Mutating a nanobody against a DUF2845 domain-containing protein from Hyphomicrobiales

Target sequence: MLLAISAAWLGFKALRNLSRKQALTRRREELIGKYGQEVAEEILAGKVWQGMSEPQLLDSWGSPVEVGREVIRNKVKETWKYGQTGKNRFLNRVYLENGIVIGWKN

Starting nanobody, numbered sequentially along the chain: QVQLVEYGGGSVQAGGYLRLSCVASGSIGPLLYAGWYRQAPGKERELVASINNDGSTNYADSVKGRFTISRDNAKNTVYLQMNSLKPEDTAVYYCAAAFAGNFGDLYWGQGTQVTVSS

Structure prediction before any mutation:
């Protein structure tokens, strides 16, 4: 009984690790299908770059905690804020203009 | 379900050293940010040291030259080497981390006590 309990717990760990690897494989295949291998690799590495689109930023960093939005003349300017550490404190800000990443500040 | 667990806290005499570890489990993406924060009783939590994805680091002025943050990506572990400890370093130390695919969420450990006696 005690050996069976220990084996069951080790089996649970192994199954959880396999499930994580399968999820990572599915994720990679989805991104390659969307953007091609080179862009998919950058997204999987959690990178941000100038010219990156909103869907790509969502795929790379996920949903922001807060989005600031301004419309000035004919431009939509957004600040996507990540990693909230306080009321108005964030680890990173990604700046977008008309849906395209133009820069960031960490 | 990302979990962060701190190790290595304890009591030491002034001038001593400790090495804190923060082990992350359950993440799907790579670590984008890790930081050590501390909170003394009655005070706000403050950043002690941080390390970004590109390896760049930041330190609070009060710990520069004494503390070193580092990371081991293969082990999903972040370290804080604390040398030349002072009674003023006494606090609960918290690990914080953010991961690719979910950088909107900053994860926190439960904290580990560091006590430095004179």

All structures and binding outcomes here are computed, and none has been measured.

What does D105N do to predicted binding? It improves it. The starting nanobody cannot be placed reliably on the target, whereas this design can. The mutation removes a negative charge from the binder's CDR3 loop, but Asn105 makes no lasting contact with the target, so contacts do not explain the gain. This design becomes the running best.

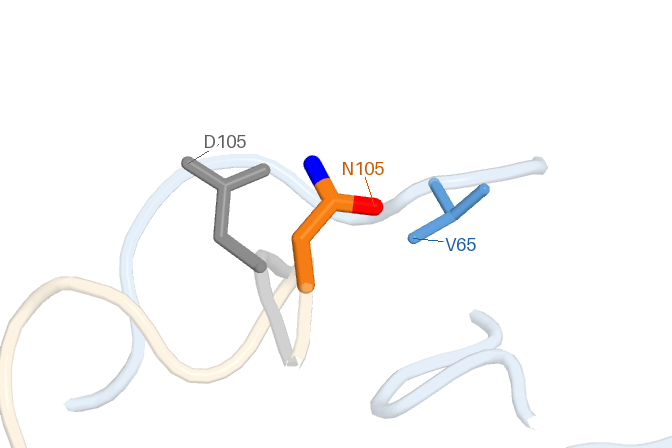
D105N near target Val65, with the old side chain gray, the new one orange and target residues blue, as in all close-ups. Dashes in these pictures mark polar contacts in a single prediction; some don't hold up in repeat predictions, and the text doesn't count them.

Is my colleague right that N102Q + L106V is predicted to bind more poorly than the running best? Yes, far more poorly. In CDR3, Asn102 makes a backbone-to-backbone hydrogen bond with target Trp61, and Leu106 grazes target Gln84, Thr85 and Leu91. With the first side chain lengthened and the second shortened, the binder has no dependable placement. Either mutation could be responsible, and neither is kept.

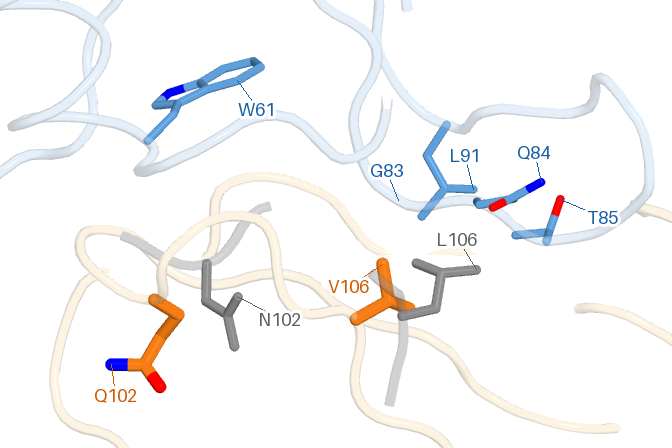
N102Q + L106V with target Trp61, Gly83, Gln84, Thr85 and Leu91.

Does Y33W + A98G bring stronger predicted binding? Yes, much stronger. Trp33 in CDR1 rests against target Leu91 as the tyrosine did, offering a broader ring system, while CDR3 position 98 has no stable target contact before or after. Binder Gly104 gains a backbone hydrogen bond with target Gln84. Better packing or a resettled loop could explain the gain, and both mutations enter the running best.

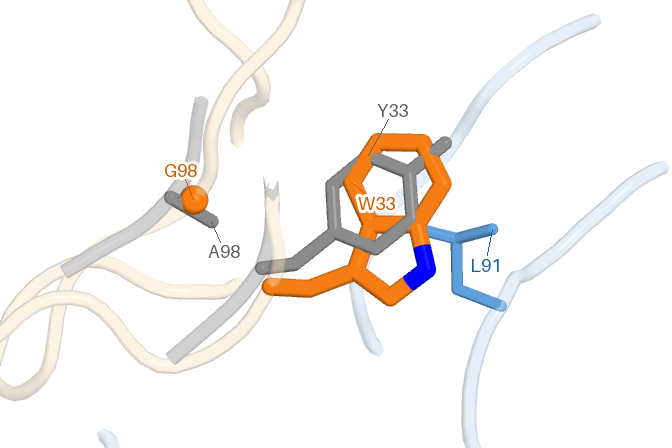
Y33W + A98G with target Leu91.

If A100T + F103W were made, would modelled binding suffer? Yes, severely. In CDR3, Thr100 adds glancing contacts with target Leu44 and Ala45 to the alanine's with Gly46 and Ser60. Trp103 retains the phenylalanine's backbone bonds to target Trp61 and Gly83 and its packing against Trp61, Tyr82, Gly83 and Asn92, adding Leu91 and a hydrogen bond to Asn92. Yet binder Gly104 loses its bond to target Gln84. The extra bulk may displace the loop, and the pair is dropped.

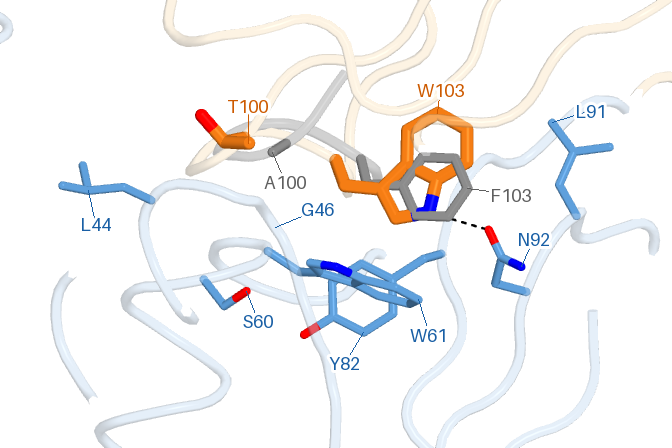
A100T + F103W with target Leu44, Ser60, Trp61, Tyr82, Leu91 and Asn92.

How does G101D + L106I fare? Predicted binding is badly impaired, and the binder no longer settles convincingly on the target. In the running best, binder Gly101 bonds backbone to backbone with target Ser60, and Leu106 lies against target Gly83 and Leu91. Aspartate adds charge and restricts the backbone, while isoleucine branches closer to the main chain than leucine. Either might disturb CDR3, and both are discarded.

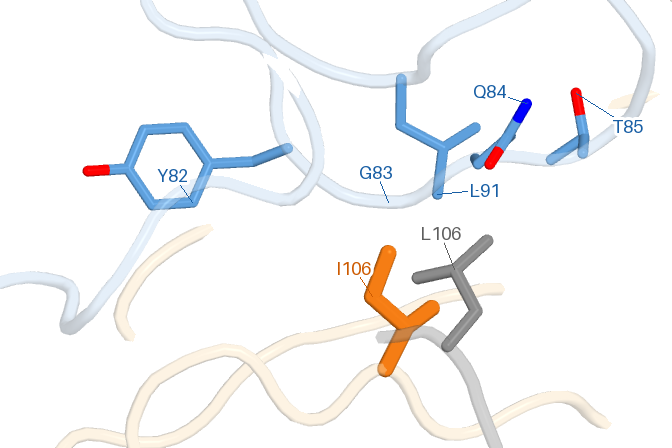
L106I with target Tyr82, Gly83, Gln84, Thr85 and Leu91.

My colleague expects S56R to weaken binding; do the predictions agree? No, binding is comparable. Ser56 in CDR2 has no persistent target contact, while the longer arginine reaches the target's Asn106 and forms a hydrogen bond. A bond at the edge of an interface competes with water, which may be why it adds nothing evident. The running best keeps serine.

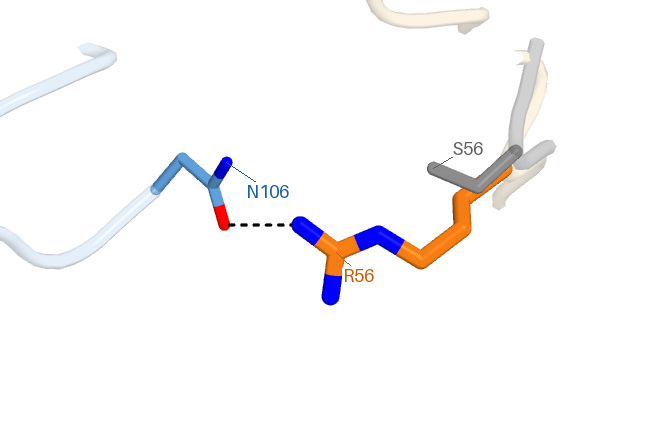
S56R with target Asn106.

Is L32I + F103M expected to bind more strongly than the running best? No, binding weakens. Ile32 in CDR1 meets target Gly46 and Trp61 just as leucine does. Met103 preserves both backbone bonds and the packing against target Trp61 and Tyr82 but gives up packing with Gly83 and Asn92, and binder Gly104 loses its bond to target Gln84. A flexible chain may fill this site less well than a flat ring, though the mutations are not tested apart. Neither is retained.

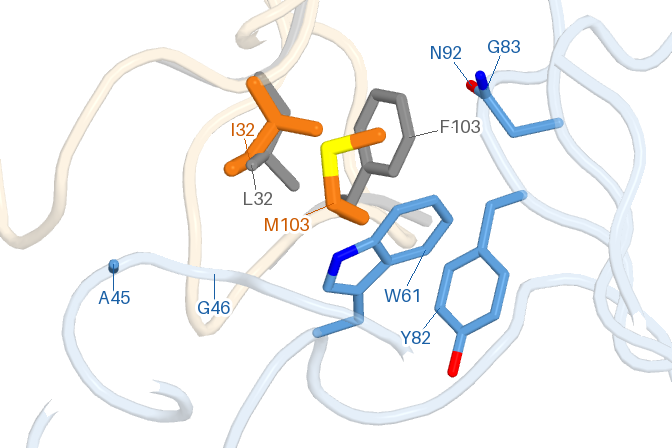
L32I + F103M with target Gly46, Trp61, Tyr82, Gly83 and Asn92.

Would P30V cost any predicted binding? No, binding would actually improve. Proline and valine at this CDR1 position both sit against target Ala45, a small nonpolar partner. The unchanged contact does not explain the gain, although removing proline's ring may let the loop fit more comfortably. Val30 joins the running best.

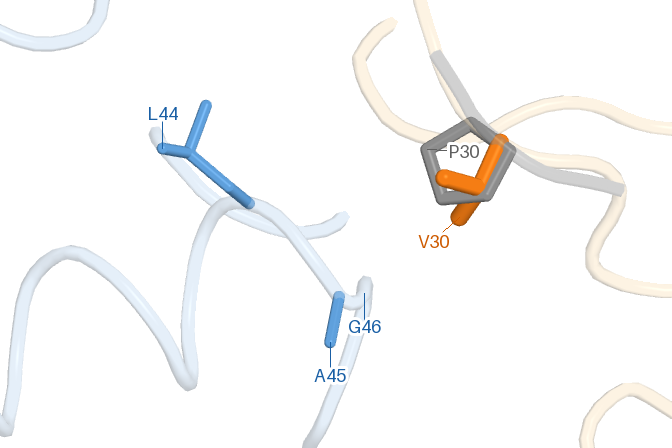
P30V with target Leu44, Ala45 and Gly46.

What is the computed outcome of F103I? Binding is greatly impaired. Binder Phe103 now lies among target Trp61, Tyr82, Gly83, Leu91 and Asn92, with backbone bonds to Trp61 and Gly83. With isoleucine, no trustworthy arrangement of the complex emerges. Both side chains are hydrophobic, so the site seems to care about shape as well. Phenylalanine stays.

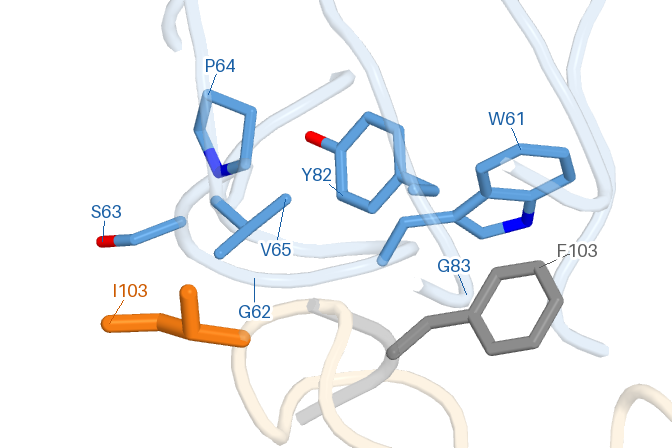
F103I laid onto the earlier design's pose, with target Trp61, Gly62, Ser63, Tyr82 and Gly83.

Is it true, as my colleague thinks, that G101L + F103Y binds more poorly in the model? No, it binds more strongly. Binder Leu101 keeps the backbone bond to target Ser60, adds one to Trp61 and leans on Arg27, whose long side chain offers a nonpolar stretch. Tyr103 keeps the phenylalanine's contacts except Leu91 and adds a hydrogen bond to target Asn92, which suits a ring with a polar tip. Binder Asn53 also gains a bond to the backbone of target Gly46. The credit cannot be divided, and both mutations pass into the running best.

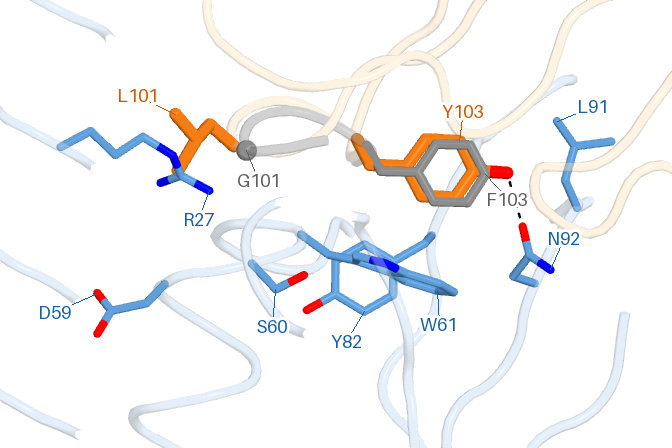
G101L + F103Y with target Arg27, Ser60, Trp61, Tyr82 and Asn92.

Does Y103E strengthen modelled binding? No, it weakens it sharply. Binder Glu103 loses all the tyrosine's bonds and packing and only brushes target Ser63 and Pro64. The binder shifts, bringing its Trp33 against target Trp61, Tyr82 and Gly83. A charged carboxylate is probably ill suited to lying among these aromatic residues, and the mutation is rejected.

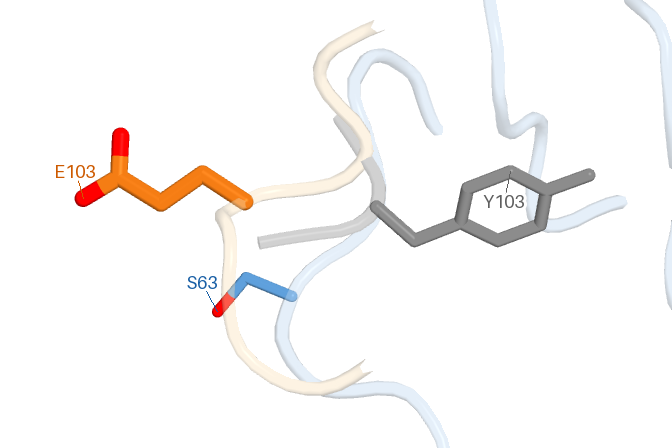
Y103E with target Ser63, the old binder laid onto the new pose.

If Y103A were made, would predicted binding suffer? Yes, plainly. Binder Ala103 holds both backbone bonds and still touches target Trp61 and Tyr82, but loses the packing with Gly83 and all contact with Asn92. Binder Trp33 again moves against target Trp61, Tyr82 and Gly83, perhaps partly making up for the missing ring. Tyrosine is retained.

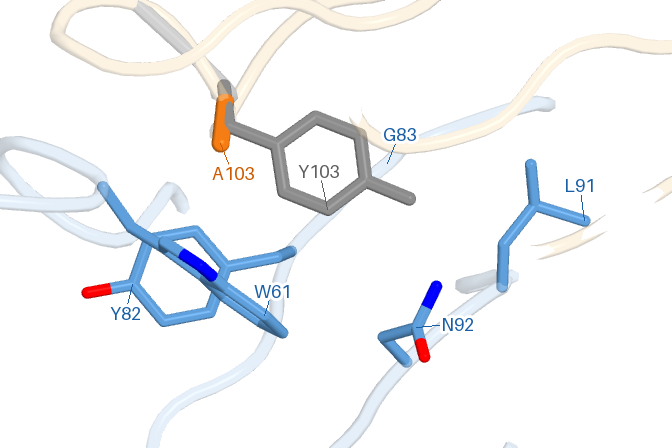
Y103A with target Trp61, Tyr82, Gly83, Leu91 and Asn92.

How would you characterise Y103L? Predicted binding is heavily impaired. Of the tyrosine's many contacts, binder Leu103 keeps only a faint touch on target Trp61. The bonds from binder Asn53 to target Gly46 and from binder Leu101 to target Trp61 also disappear. Since alanine costs less, a branched side chain may disrupt the backbone pairing where a small one leaves it intact. The running best is unchanged.

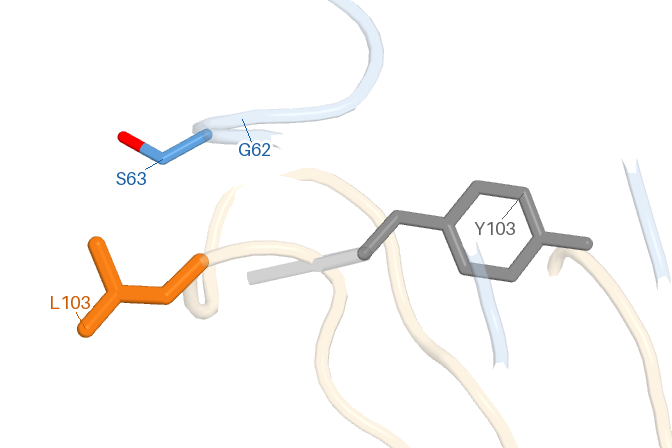
Y103L with target Gly62 and Ser63, the old binder laid onto the new pose.

My colleague suspects that N53V + D54E lowers predicted binding; is that so? No, it is about the same. In CDR2, Asn53 hydrogen-bonds to the backbone of target Ala45 and Gly46, which valine's nonpolar side chain can only skim. Neither aspartate nor glutamate at 54 engages the target consistently. Those hydrogen bonds therefore appear dispensable, but the pair offers no advantage and is left out.

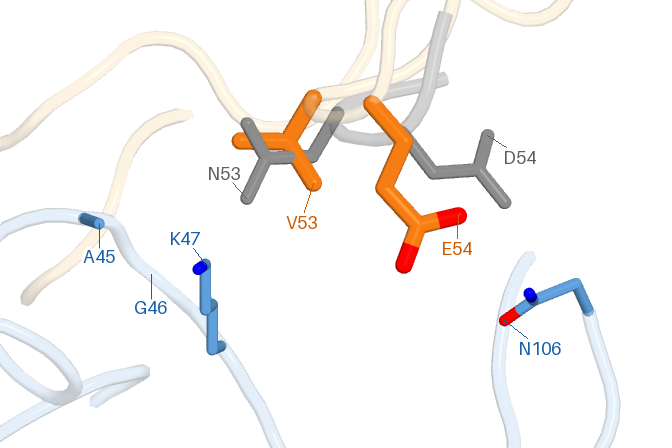
N53V + D54E with target Ala45, Gly46, Lys47 and Asn106.

Does Y103F + L106V give stronger computed binding? No, much weaker, and the binder's position becomes uncertain. The mutations remove the hydroxyl of binder Tyr103, the residue bonded to target Asn92, and shorten binder Leu106, which rests on target Leu91. Phenylalanine served in earlier running bests, and every design replacing Leu106 loses a reliable placement, so suspicion falls on valine, though it is never tested alone. Neither mutation is adopted.

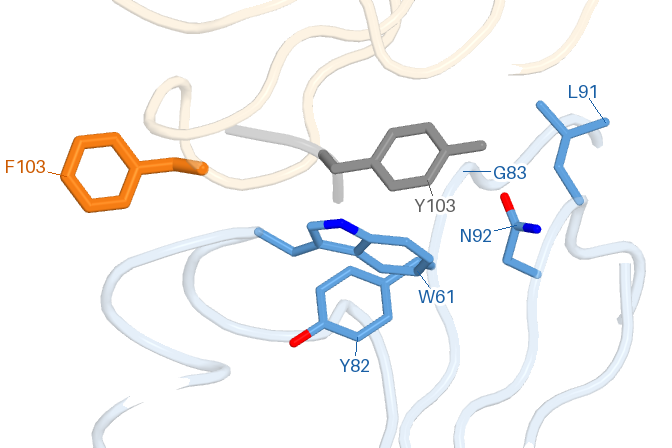
Y103F laid onto the earlier design's pose, with target Trp61, Tyr82, Gly83, Leu91 and Asn92.

Would L101E harm predicted binding? No, it would hold roughly steady. Binder Glu101 trades leucine's packing against target Arg27 for a salt bridge with it, keeping the backbone bond to Ser60 but not the one to Trp61. Binder Asn53 also loses its bond to target Gly46. The charge pairing may offset these losses, and Leu101 stays.

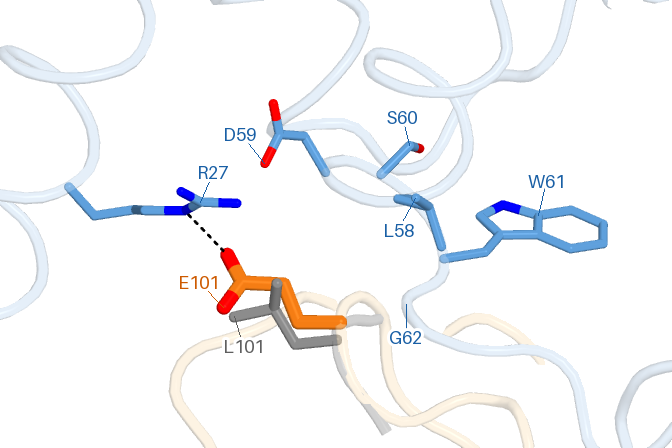
L101E with target Arg27, Asp59, Ser60 and Trp61.

Which design is best overall? It carries P30V + Y33W + A98G + G101L + F103Y + D105N, has a confidently modelled interface and is predicted to bind far better than the start.

Its sequence is: QVQLVEYGGGSVQAGGYLRLSCVASGSIGVLLWAGWYRQAPGKERELVASINNDGSTNYADSVKGRFTISRDNAKNTVYLQMNSLKPEDTAVYYCAAGFALNYGNLYWGQGTQVTVSS

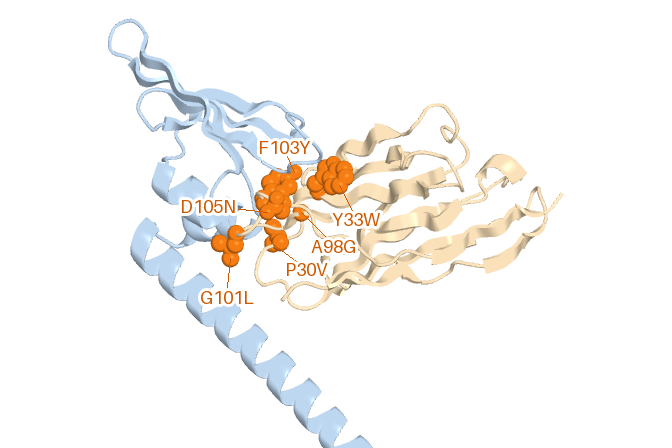
The final complex, with the target pale blue, the binder pale orange and side chains that differ from the start as orange spheres.

What does this target want from a binder? The predictions favor a CDR3 whose backbone pairs with target Ser60, Trp61, Gly83 and Gln84, through binder positions 101, 103 and 104. At 103 they favor tyrosine or phenylalanine beside target Trp61 and Tyr82, with tyrosine also bonding to Asn92. Position 101 accepts leucine or glutamate against target Arg27, and the better designs keep Leu106 against target Leu91, along with Gly98 and a neutral Asn105. CDR1 supplies nonpolar packing: Ile28 on target Leu24, Val30 on Ala45, Leu32 on Gly46 and Trp61, and Trp33 on Leu91. The CDR2 mutations tried matter little.

The predictions argue against isoleucine, leucine, glutamate or alanine at binder position 103. On the weaker evidence of paired mutations, they also disfavor tryptophan or methionine there, and valine or isoleucine at 106. Extra contacts alone do not ensure a predicted gain, particularly when the CDR3 backbone loses part of its hold.